Scientist: A tryptophan sits among the charged residues of this site on the DUF3775 domain-containing protein from Breoghania sp.

The target is: MPRLRRLSISRSKLGLVIDMARSGTSAPGRVIETSRVMDAANDVLTLHLEEMNKLAQCDLLALAWLGREGAPAMELEDFRLDARRAWTRATASYLASMSELGDFLENAISTLEKAPPPHTPPPQGEEAR

The starting minibinder is: RRRRRRRRRAIADFAAFIARLLRRALDAADDGGGSTSGAIIAFLRAQLRQLLRVLRDLADDDD

Structure prediction before any mutation:
């Protein structure tokens, strides 16, 4: 799974984020999220994501966008660049506000696992597309 | 190319989320929500400006 190995987030951390997103849909509990301002965000998930470094947050965002759009694996690098340009200190809150975040991340993982590595040519024609 | 549309849509959605947070923070301040402060509002405004800059850069090729 070469494309996943190039990311700044480990597969185990990605699995934890997916598990948290799928189990948690409770009301938020942070300063912005303890009021009616942030009813959609999971406060435990937000706190966990906020403790990740910027690059890991950007790669989660890129994966979420890839999975939400149903985009092909080759577009991952475009989303990674976009996420790095778009990153804000509210990125964790944005990710946590996606009620379907876990599904988006799993869809992205499935897409990347089915795709050949970016360096793998289709020389035989049997295993490649 | 649909690739650029997907990228613009993703950034625009993020910007819309920040704008909603900003609106709610402003409303909470008006309702005497007290503990929210101008610092939170200023932070959200700065983040929105950053996202709108990214969106403008992506949009100048197509729309």
């Amino acid at each position: 799974m070469p494309r996943l190995r190039r990311l700044s987030i480990s597969r185990s951390k990605l699995g934890l984020v997916i598990d948290m997103a799928r189990s948690g849909t409770s009301a938020p509990g942070r300063v912005i999220e303890t009021s009616r301002v942030m009813d959609a965000a999971n406060d435990v998930l937000t706190l966990h994501l906020e403790e990740m470094n910027k690059l890991a947050q950007c790669d989660l965002l890129a994966l979420a966008w890839l999975g939400r759009e149903g985009a092909p694996a080759m577009e991952l690098e475009d989303f990674r660049l976009d996420a790095r340009r778009a990153w804000t200190r509210a990125t964790a809150s944005y990710l946590a506000s996606m009620s379907e975040l876990g599904d988006f991340l799993e869809n992205a993982i499935s897409t990347l696992e089915k795709a050949p590595p970016p360096h793998t040519p289709p020389p035989q024609g049997e295993e490649a597309r | 190319r649909r690739r650029r549309r997907r990228r613009r849509r993703a950034i625009a959605d993020f910007a819309a989320f920040i704008a909603r947070l900003l609106r709610r923070a402003l409303d909470a301040a008006d309702d005497g929500g007290g503990s929210t402060s101008g610092a939170i509002i200023a932070f959200l405004r700065a983040q929105l400006r950053q996202l709108l800059r990214v969106l403008r850069d992506l949009a100048d090729d197509d729309d």

How do they meet?

Colleague: The binder's first helix lies against that tryptophan, Trp65, with arginines facing the target's Glu69, Glu75, Asp78 and Asp82. Its second helix follows target residues Arg85 to Ala90. All structures and outcomes here are computed predictions, untested by experiment.

Scientist: With that as our template, I claim Gln50Tyr plus Leu51Tyr binds better. Agree or disagree?

Colleague: Disagree; predicted binding is far worse. In the template, Gln50 hydrogen-bonds to the target's Trp87 backbone, and Leu51 rests against Ala86 and Thr88. Two aromatic rings may crowd that stretch, but the variant has no reliable pose.

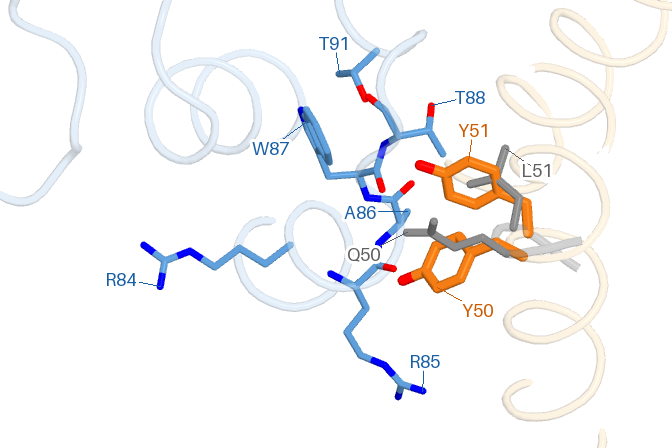
Gln50Tyr and Leu51Tyr overlaid on the template's pose, with old side chains gray, new ones orange, and target residues, including Ala86, Trp87 and Thr88, blue. Dashes in these pictures mark polar contacts in a single prediction; a bond that most other predictions lack is treated as absent in the text.

Scientist: If I introduce Gln47Glu and Leu58Arg, does binding go down?

Colleague: Yes, it is predicted to drop. Binder Gln47 touches the target's Thr88 and hydrogen-bonds to the Arg89 backbone, while Leu58 grazes Asp82. Both swaps add charges to the second helix, but their placement is too uncertain to explain the loss.

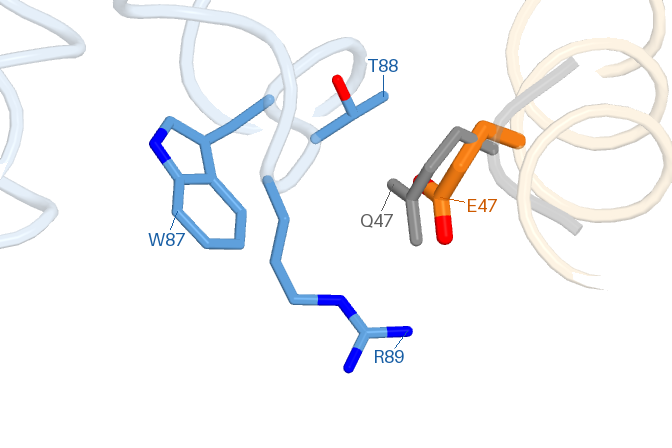
Gln47Glu beside target Trp87, Thr88 and Arg89.

Scientist: Which way does affinity move with Ala10Gly and Asp60Ala?

Colleague: Sharply upward in the prediction, making this the template. Binder Ala10 presses against target Trp65, whereas glycine only brushes Trp65 and Tyr94. Position 60 has no lasting contact either way. Removing a methyl may let the first helix settle better, though neither swap is isolated.

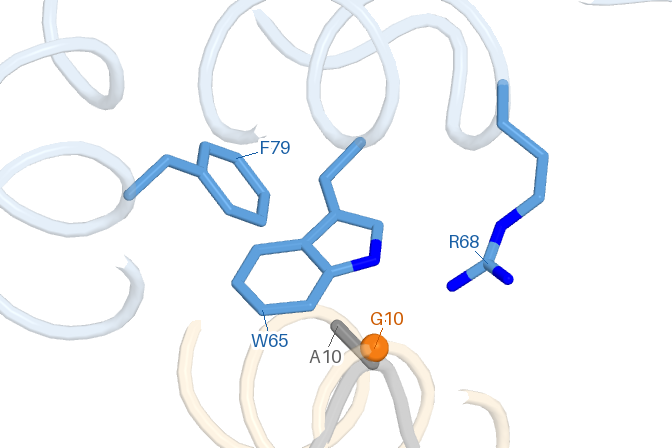
Ala10Gly beside target Trp65, Arg68 and Phe79.

Scientist: Is Arg7His with Phe14His expected to enhance or reduce affinity?

Colleague: Expected to reduce it greatly. Binder His7 trades a salt bridge to target Asp82 for hydrogen bonds. His14 hydrogen-bonds to Thr91 but loses phenylalanine's contacts with Leu61 and Trp65, suggesting a smaller, polar ring suits this hydrophobic pocket poorly.

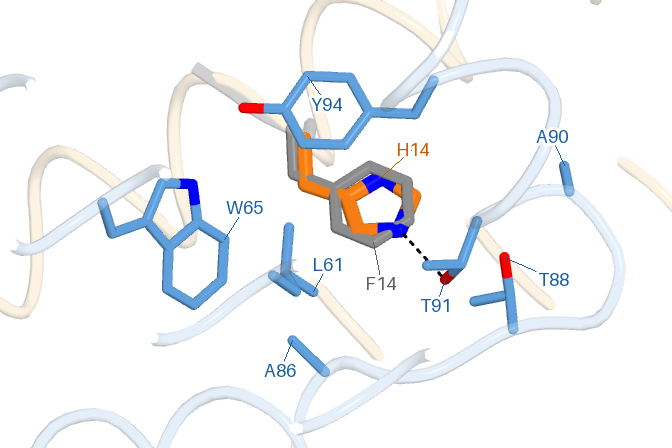
Phe14His among target Leu61, Trp65, Thr91 and Tyr94.

Scientist: Claim: Arg6Glu with Ala25Leu beats the template. Agreed?

Colleague: No, modelled binding is much weaker, with no dependable pose. Binder Arg6 forms a salt bridge with target Glu75 and lies against Glu69, so glutamate would plausibly be repelled. Ala25 has no steady target contact.

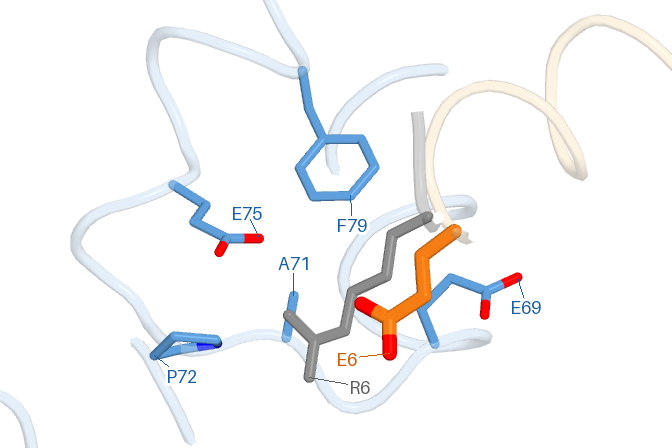
Arg6Glu near target Glu69, Glu75 and Phe79.

Scientist: Does binding fall if I make Gly10Tyr and Ile11Val?

Colleague: Yes, predicted binding falls steeply. Both binder positions face target Trp65. Tyrosine may not fit where glycine sits, and valine shortens a packing side chain, but no trustworthy pose confirms either idea.

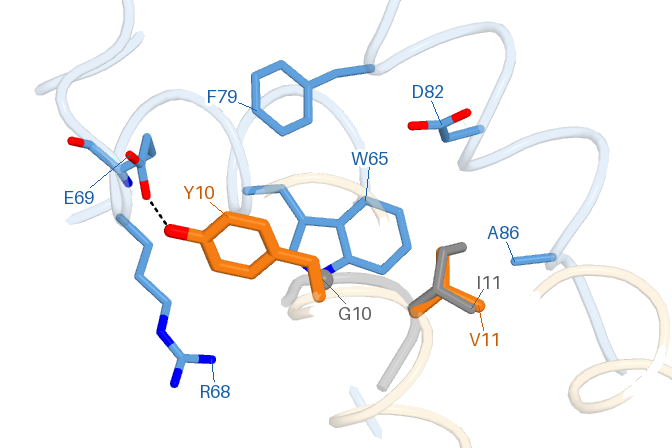
Gly10Tyr and Ile11Val near target Trp65 and Asp82.

Scientist: Where does affinity go with Arg3Tyr and Arg7His?

Colleague: Downward, by prediction. The binder's salt bridges to target Asp78 and Asp82 give way to hydrogen bonds. Both new rings still touch the target, which suggests this acidic patch prefers positive charge.

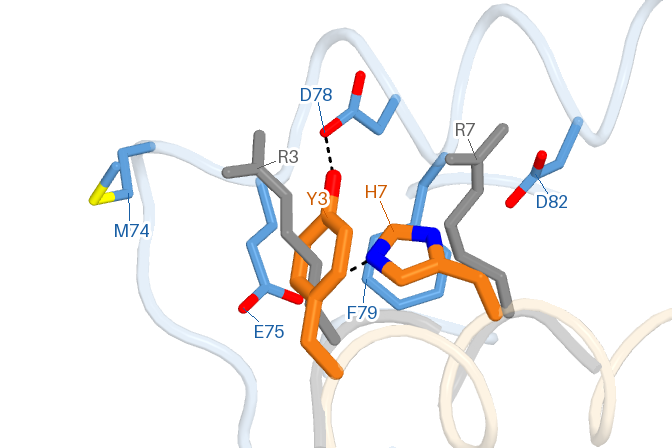
Arg3Tyr and Arg7His facing target Glu75, Asp78 and Asp82.

Scientist: Should Ile40Leu with Leu44Ala enhance affinity or reduce it?

Colleague: Neither is expected, so the template stays. These second-helix positions make no sustained target contact before or after.

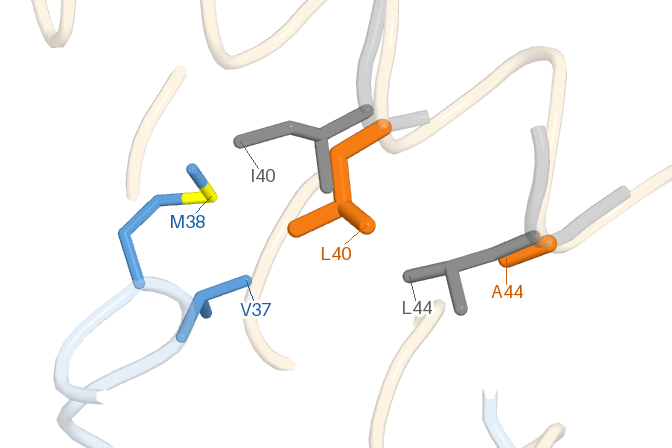
Ile40Leu and Leu44Ala with target Val37 and Met38.

Scientist: Suppose I say Arg7Tyr with Arg9Asn binds better. Do you agree?

Colleague: I disagree; it is computed to bind far worse. The binder's salt bridges to target Asp82 and Glu69 disappear, and the neutral replacements only skim the surface. Lost charge pairing is the likely cause.

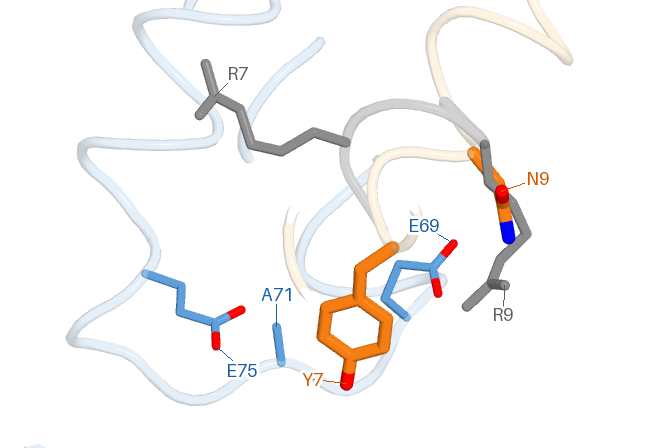
Arg7Tyr and Arg9Asn near target Glu69 and Glu75, with the template overlaid on the new pose.

Scientist: If I introduce Arg7Lys and Asp13Glu, does binding weaken?

Colleague: Yes, greatly in the prediction, leaving no convincing pose. Binder Arg7 pairs with target Asp82, while Asp13 pairs with Arg68 and hydrogen-bonds to Tyr94. Both swaps preserve charge, so length or shape probably matters in at least one place.

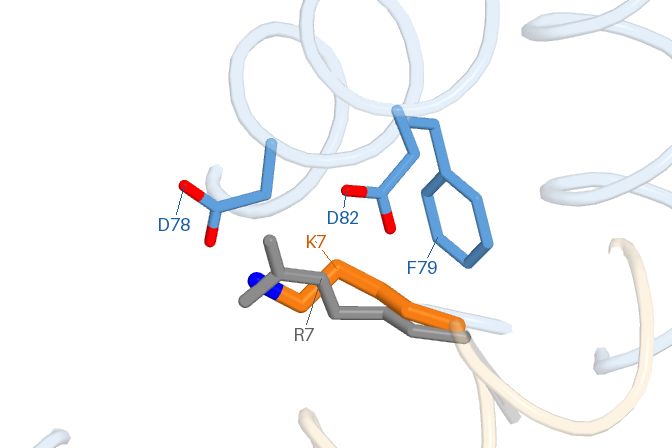
Arg7Lys beside target Asp78, Phe79 and Asp82.

Scientist: Which direction does affinity take with Arg6Lys and Phe14Glu?

Colleague: Modelled affinity goes far down. Binder Phe14 nestles among target Leu61, Trp65 and Tyr94, where burying a carboxylate should be costly. Lysine may also pair differently with Glu75 than Arg6 does. The new contacts are uncertain.

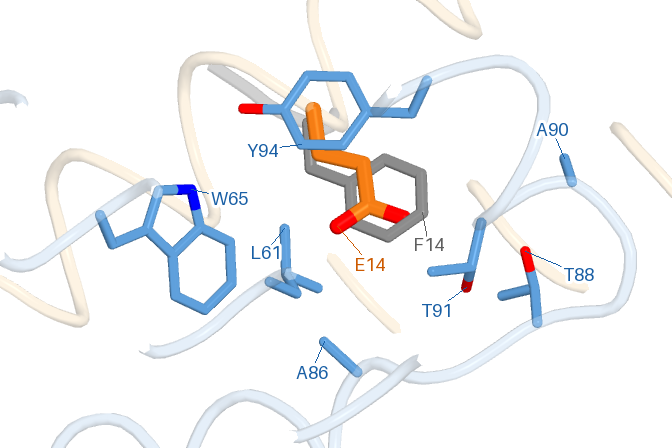
Phe14Glu overlaid on the template's pose, among target Leu61, Trp65 and Tyr94.

Scientist: Is Phe17Tyr with Val54Leu expected to be enhancing or reducing?

Colleague: Expected to be enhancing, and it becomes the template. Binder Tyr17 keeps the ring's contacts with target Ser93, Tyr94 and Ser97 and adds a hydrogen bond to Ser93. Leu54 reaches Ala86 as well as Arg85, and the binder's Gly10 backbone now hydrogen-bonds to Trp65. Either swap could be responsible.

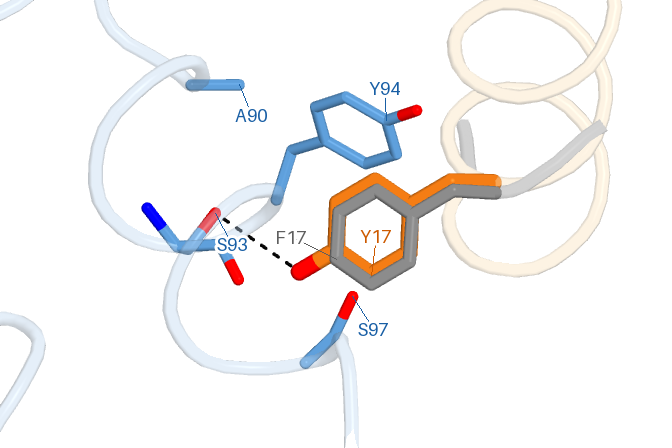
Phe17Tyr beside target Ser93, Tyr94 and Ser97.

Scientist: Claim: Gly33Ser with Gln47Asp improves binding. Agree or disagree?

Colleague: Disagree; the prediction is far worse. Binder loop position 33 stays off the interface. Asp47 loses glutamine's hydrogen bond to target Thr88 and hardly reaches that loop. Leu51 and Leu54 also lose some packing, so the second helix may sit less snugly.

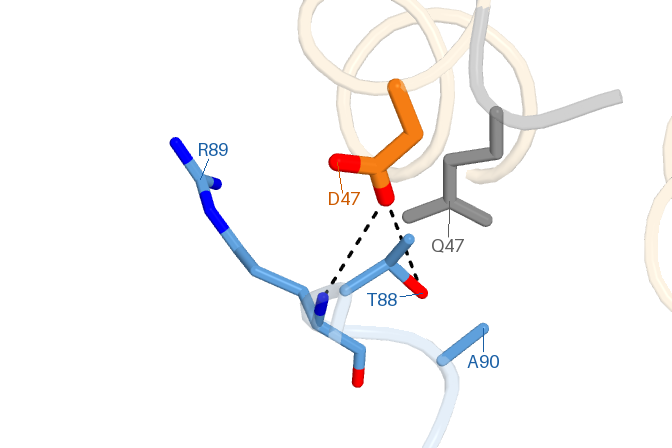
Gln47Asp near target Thr88, Arg89 and Ala90.

Scientist: With Tyr17Glu and Phe43Leu, does binding go down?

Colleague: Yes, a large drop is predicted, without a clear pose. The binder gives up one ring lying along target Ser93 and Tyr94, and another against Arg89. Their replacements may not reproduce that packing.

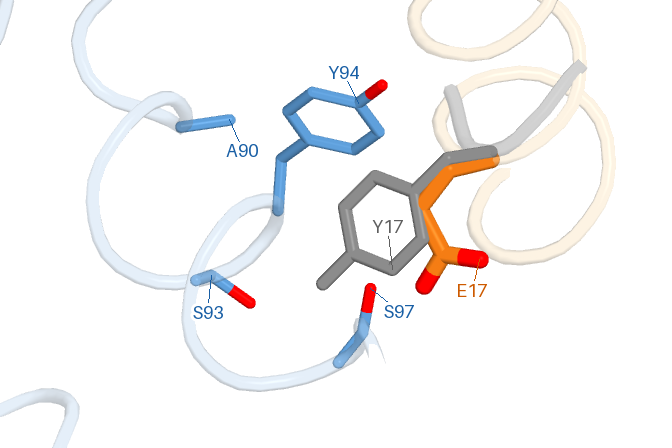
Tyr17Glu beside target Ser93, Tyr94 and Ser97.

Scientist: How does affinity move with Phe43Glu and Gln47Asp?

Colleague: Upward, as modelled, giving a new template. Binder Glu43 turns packing against target Arg89 into a salt bridge. Asp47 touches Thr88 without glutamine's hydrogen bond, and Gln50 gains one to the Trp87 backbone. Since Gln47Asp fares badly alongside Gly33Ser, Glu43 probably compensates for it or changes how it sits.

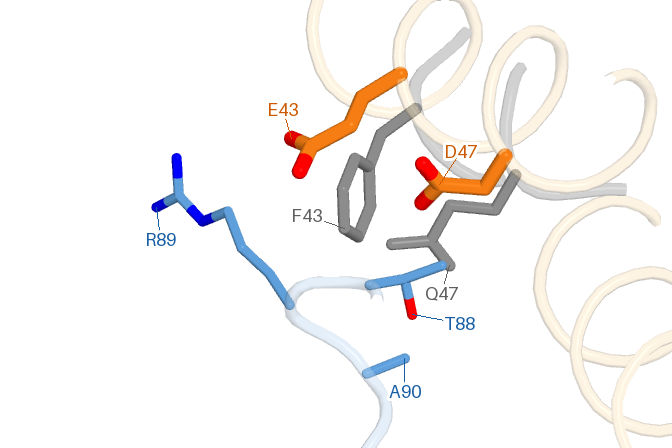
Phe43Glu and Gln47Asp beside target Thr88, Arg89 and Ala90.

Scientist: Would Arg24Lys with Leu58Val raise or lower affinity?

Colleague: It is expected to do neither, so the template stands. Binder position 24 has no steady target partner, and Val58 gains only a glancing touch on target Asp82.

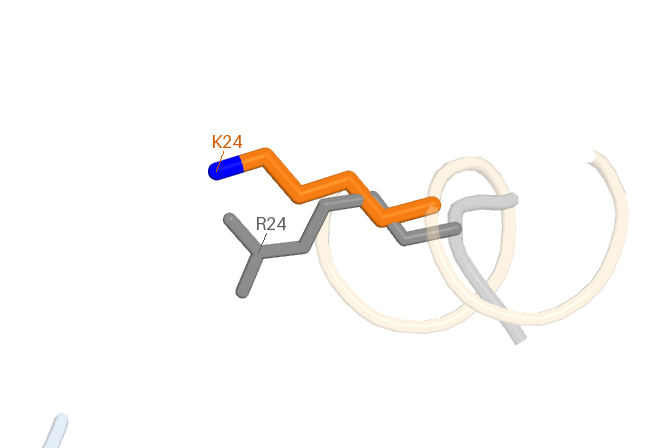
Arg24Lys, with no target residue close enough to draw.

Scientist: I propose that Arg24Lys with Asp61Glu binds better. Agreed?

Colleague: No, predicted binding is about equal, and neither swap is kept. Both preserve charge at binder positions that remain outside the interface.

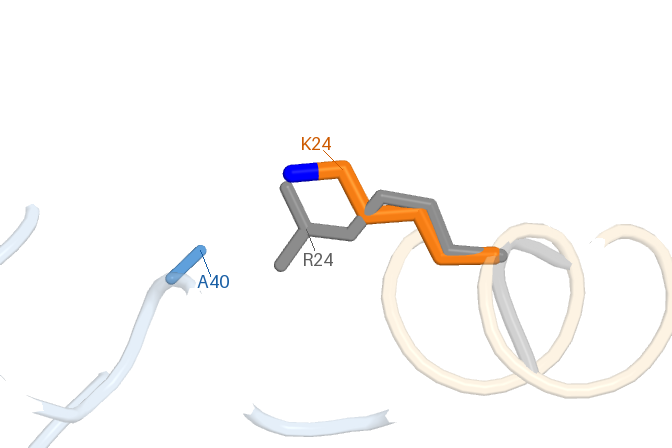
Arg24Lys and target Ala40, with the template overlaid on the new pose.

Scientist: If I introduce Gly33Ser and Arg56Glu, does binding drop?

Colleague: No, it holds steady in the prediction, and the template is unchanged. Neither binder position engages the target before or after. This points to Gln47Asp as the likelier problem in the earlier Gly33Ser variant.

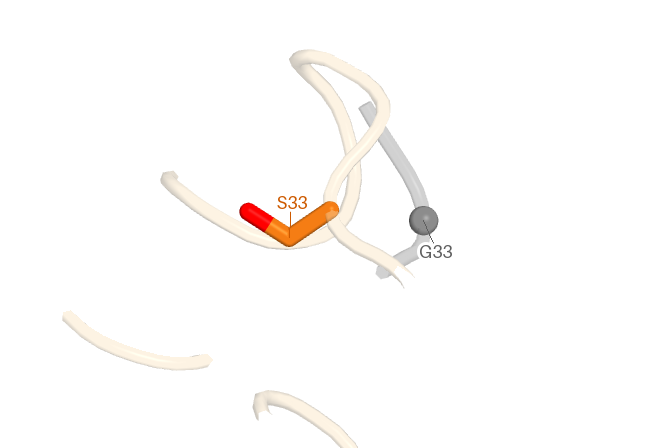
Gly33Ser, with the template overlaid on the new pose and no target residue near enough to draw.

Scientist: Which design comes out best overall?

Colleague: The one carrying Ala10Gly, Phe17Tyr, Phe43Glu, Gln47Asp, Val54Leu and Asp60Ala. It is predicted to bind far better than the start, with a confidently modelled interface.

Its sequence is: RRRRRRRRRGIADFAAYIARLLRRALDAADDGGGSTSGAIIAELRADLRQLLRLLRDLAADDD

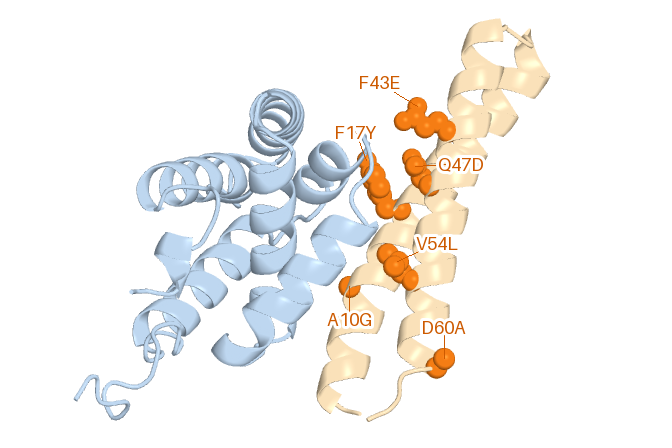
The final complex, with the target pale blue, the binder pale orange and side chains that differ from the start as orange spheres.

Scientist: So what does this target want from a binder?

Colleague: The swaps come in pairs, so individual preferences are inferences. On the binder's first helix, the predictions favor arginines at 3, 6, 7 and 9 facing the acidic patch, and Asp13 paired with target Arg68. They favor tiny Gly10 and hydrophobic Ile11 against Trp65, Phe14 in the hydrophobic pocket, and Tyr17 bonding to Ser93.

On the second helix, they favor Glu43 opposite target Arg89, with Asp47 supported only in its company. Gln50 supplies hydrogen bonds to the target's backbone, and leucines at 51 and 54 cover Ala86.

They argue against bulky rings at binder positions 10, 50 and 51, polar replacements for Phe14, losing the ring at 17, and neutralizing or reversing the interface arginines. Even charge-preserving swaps look risky within those salt bridges.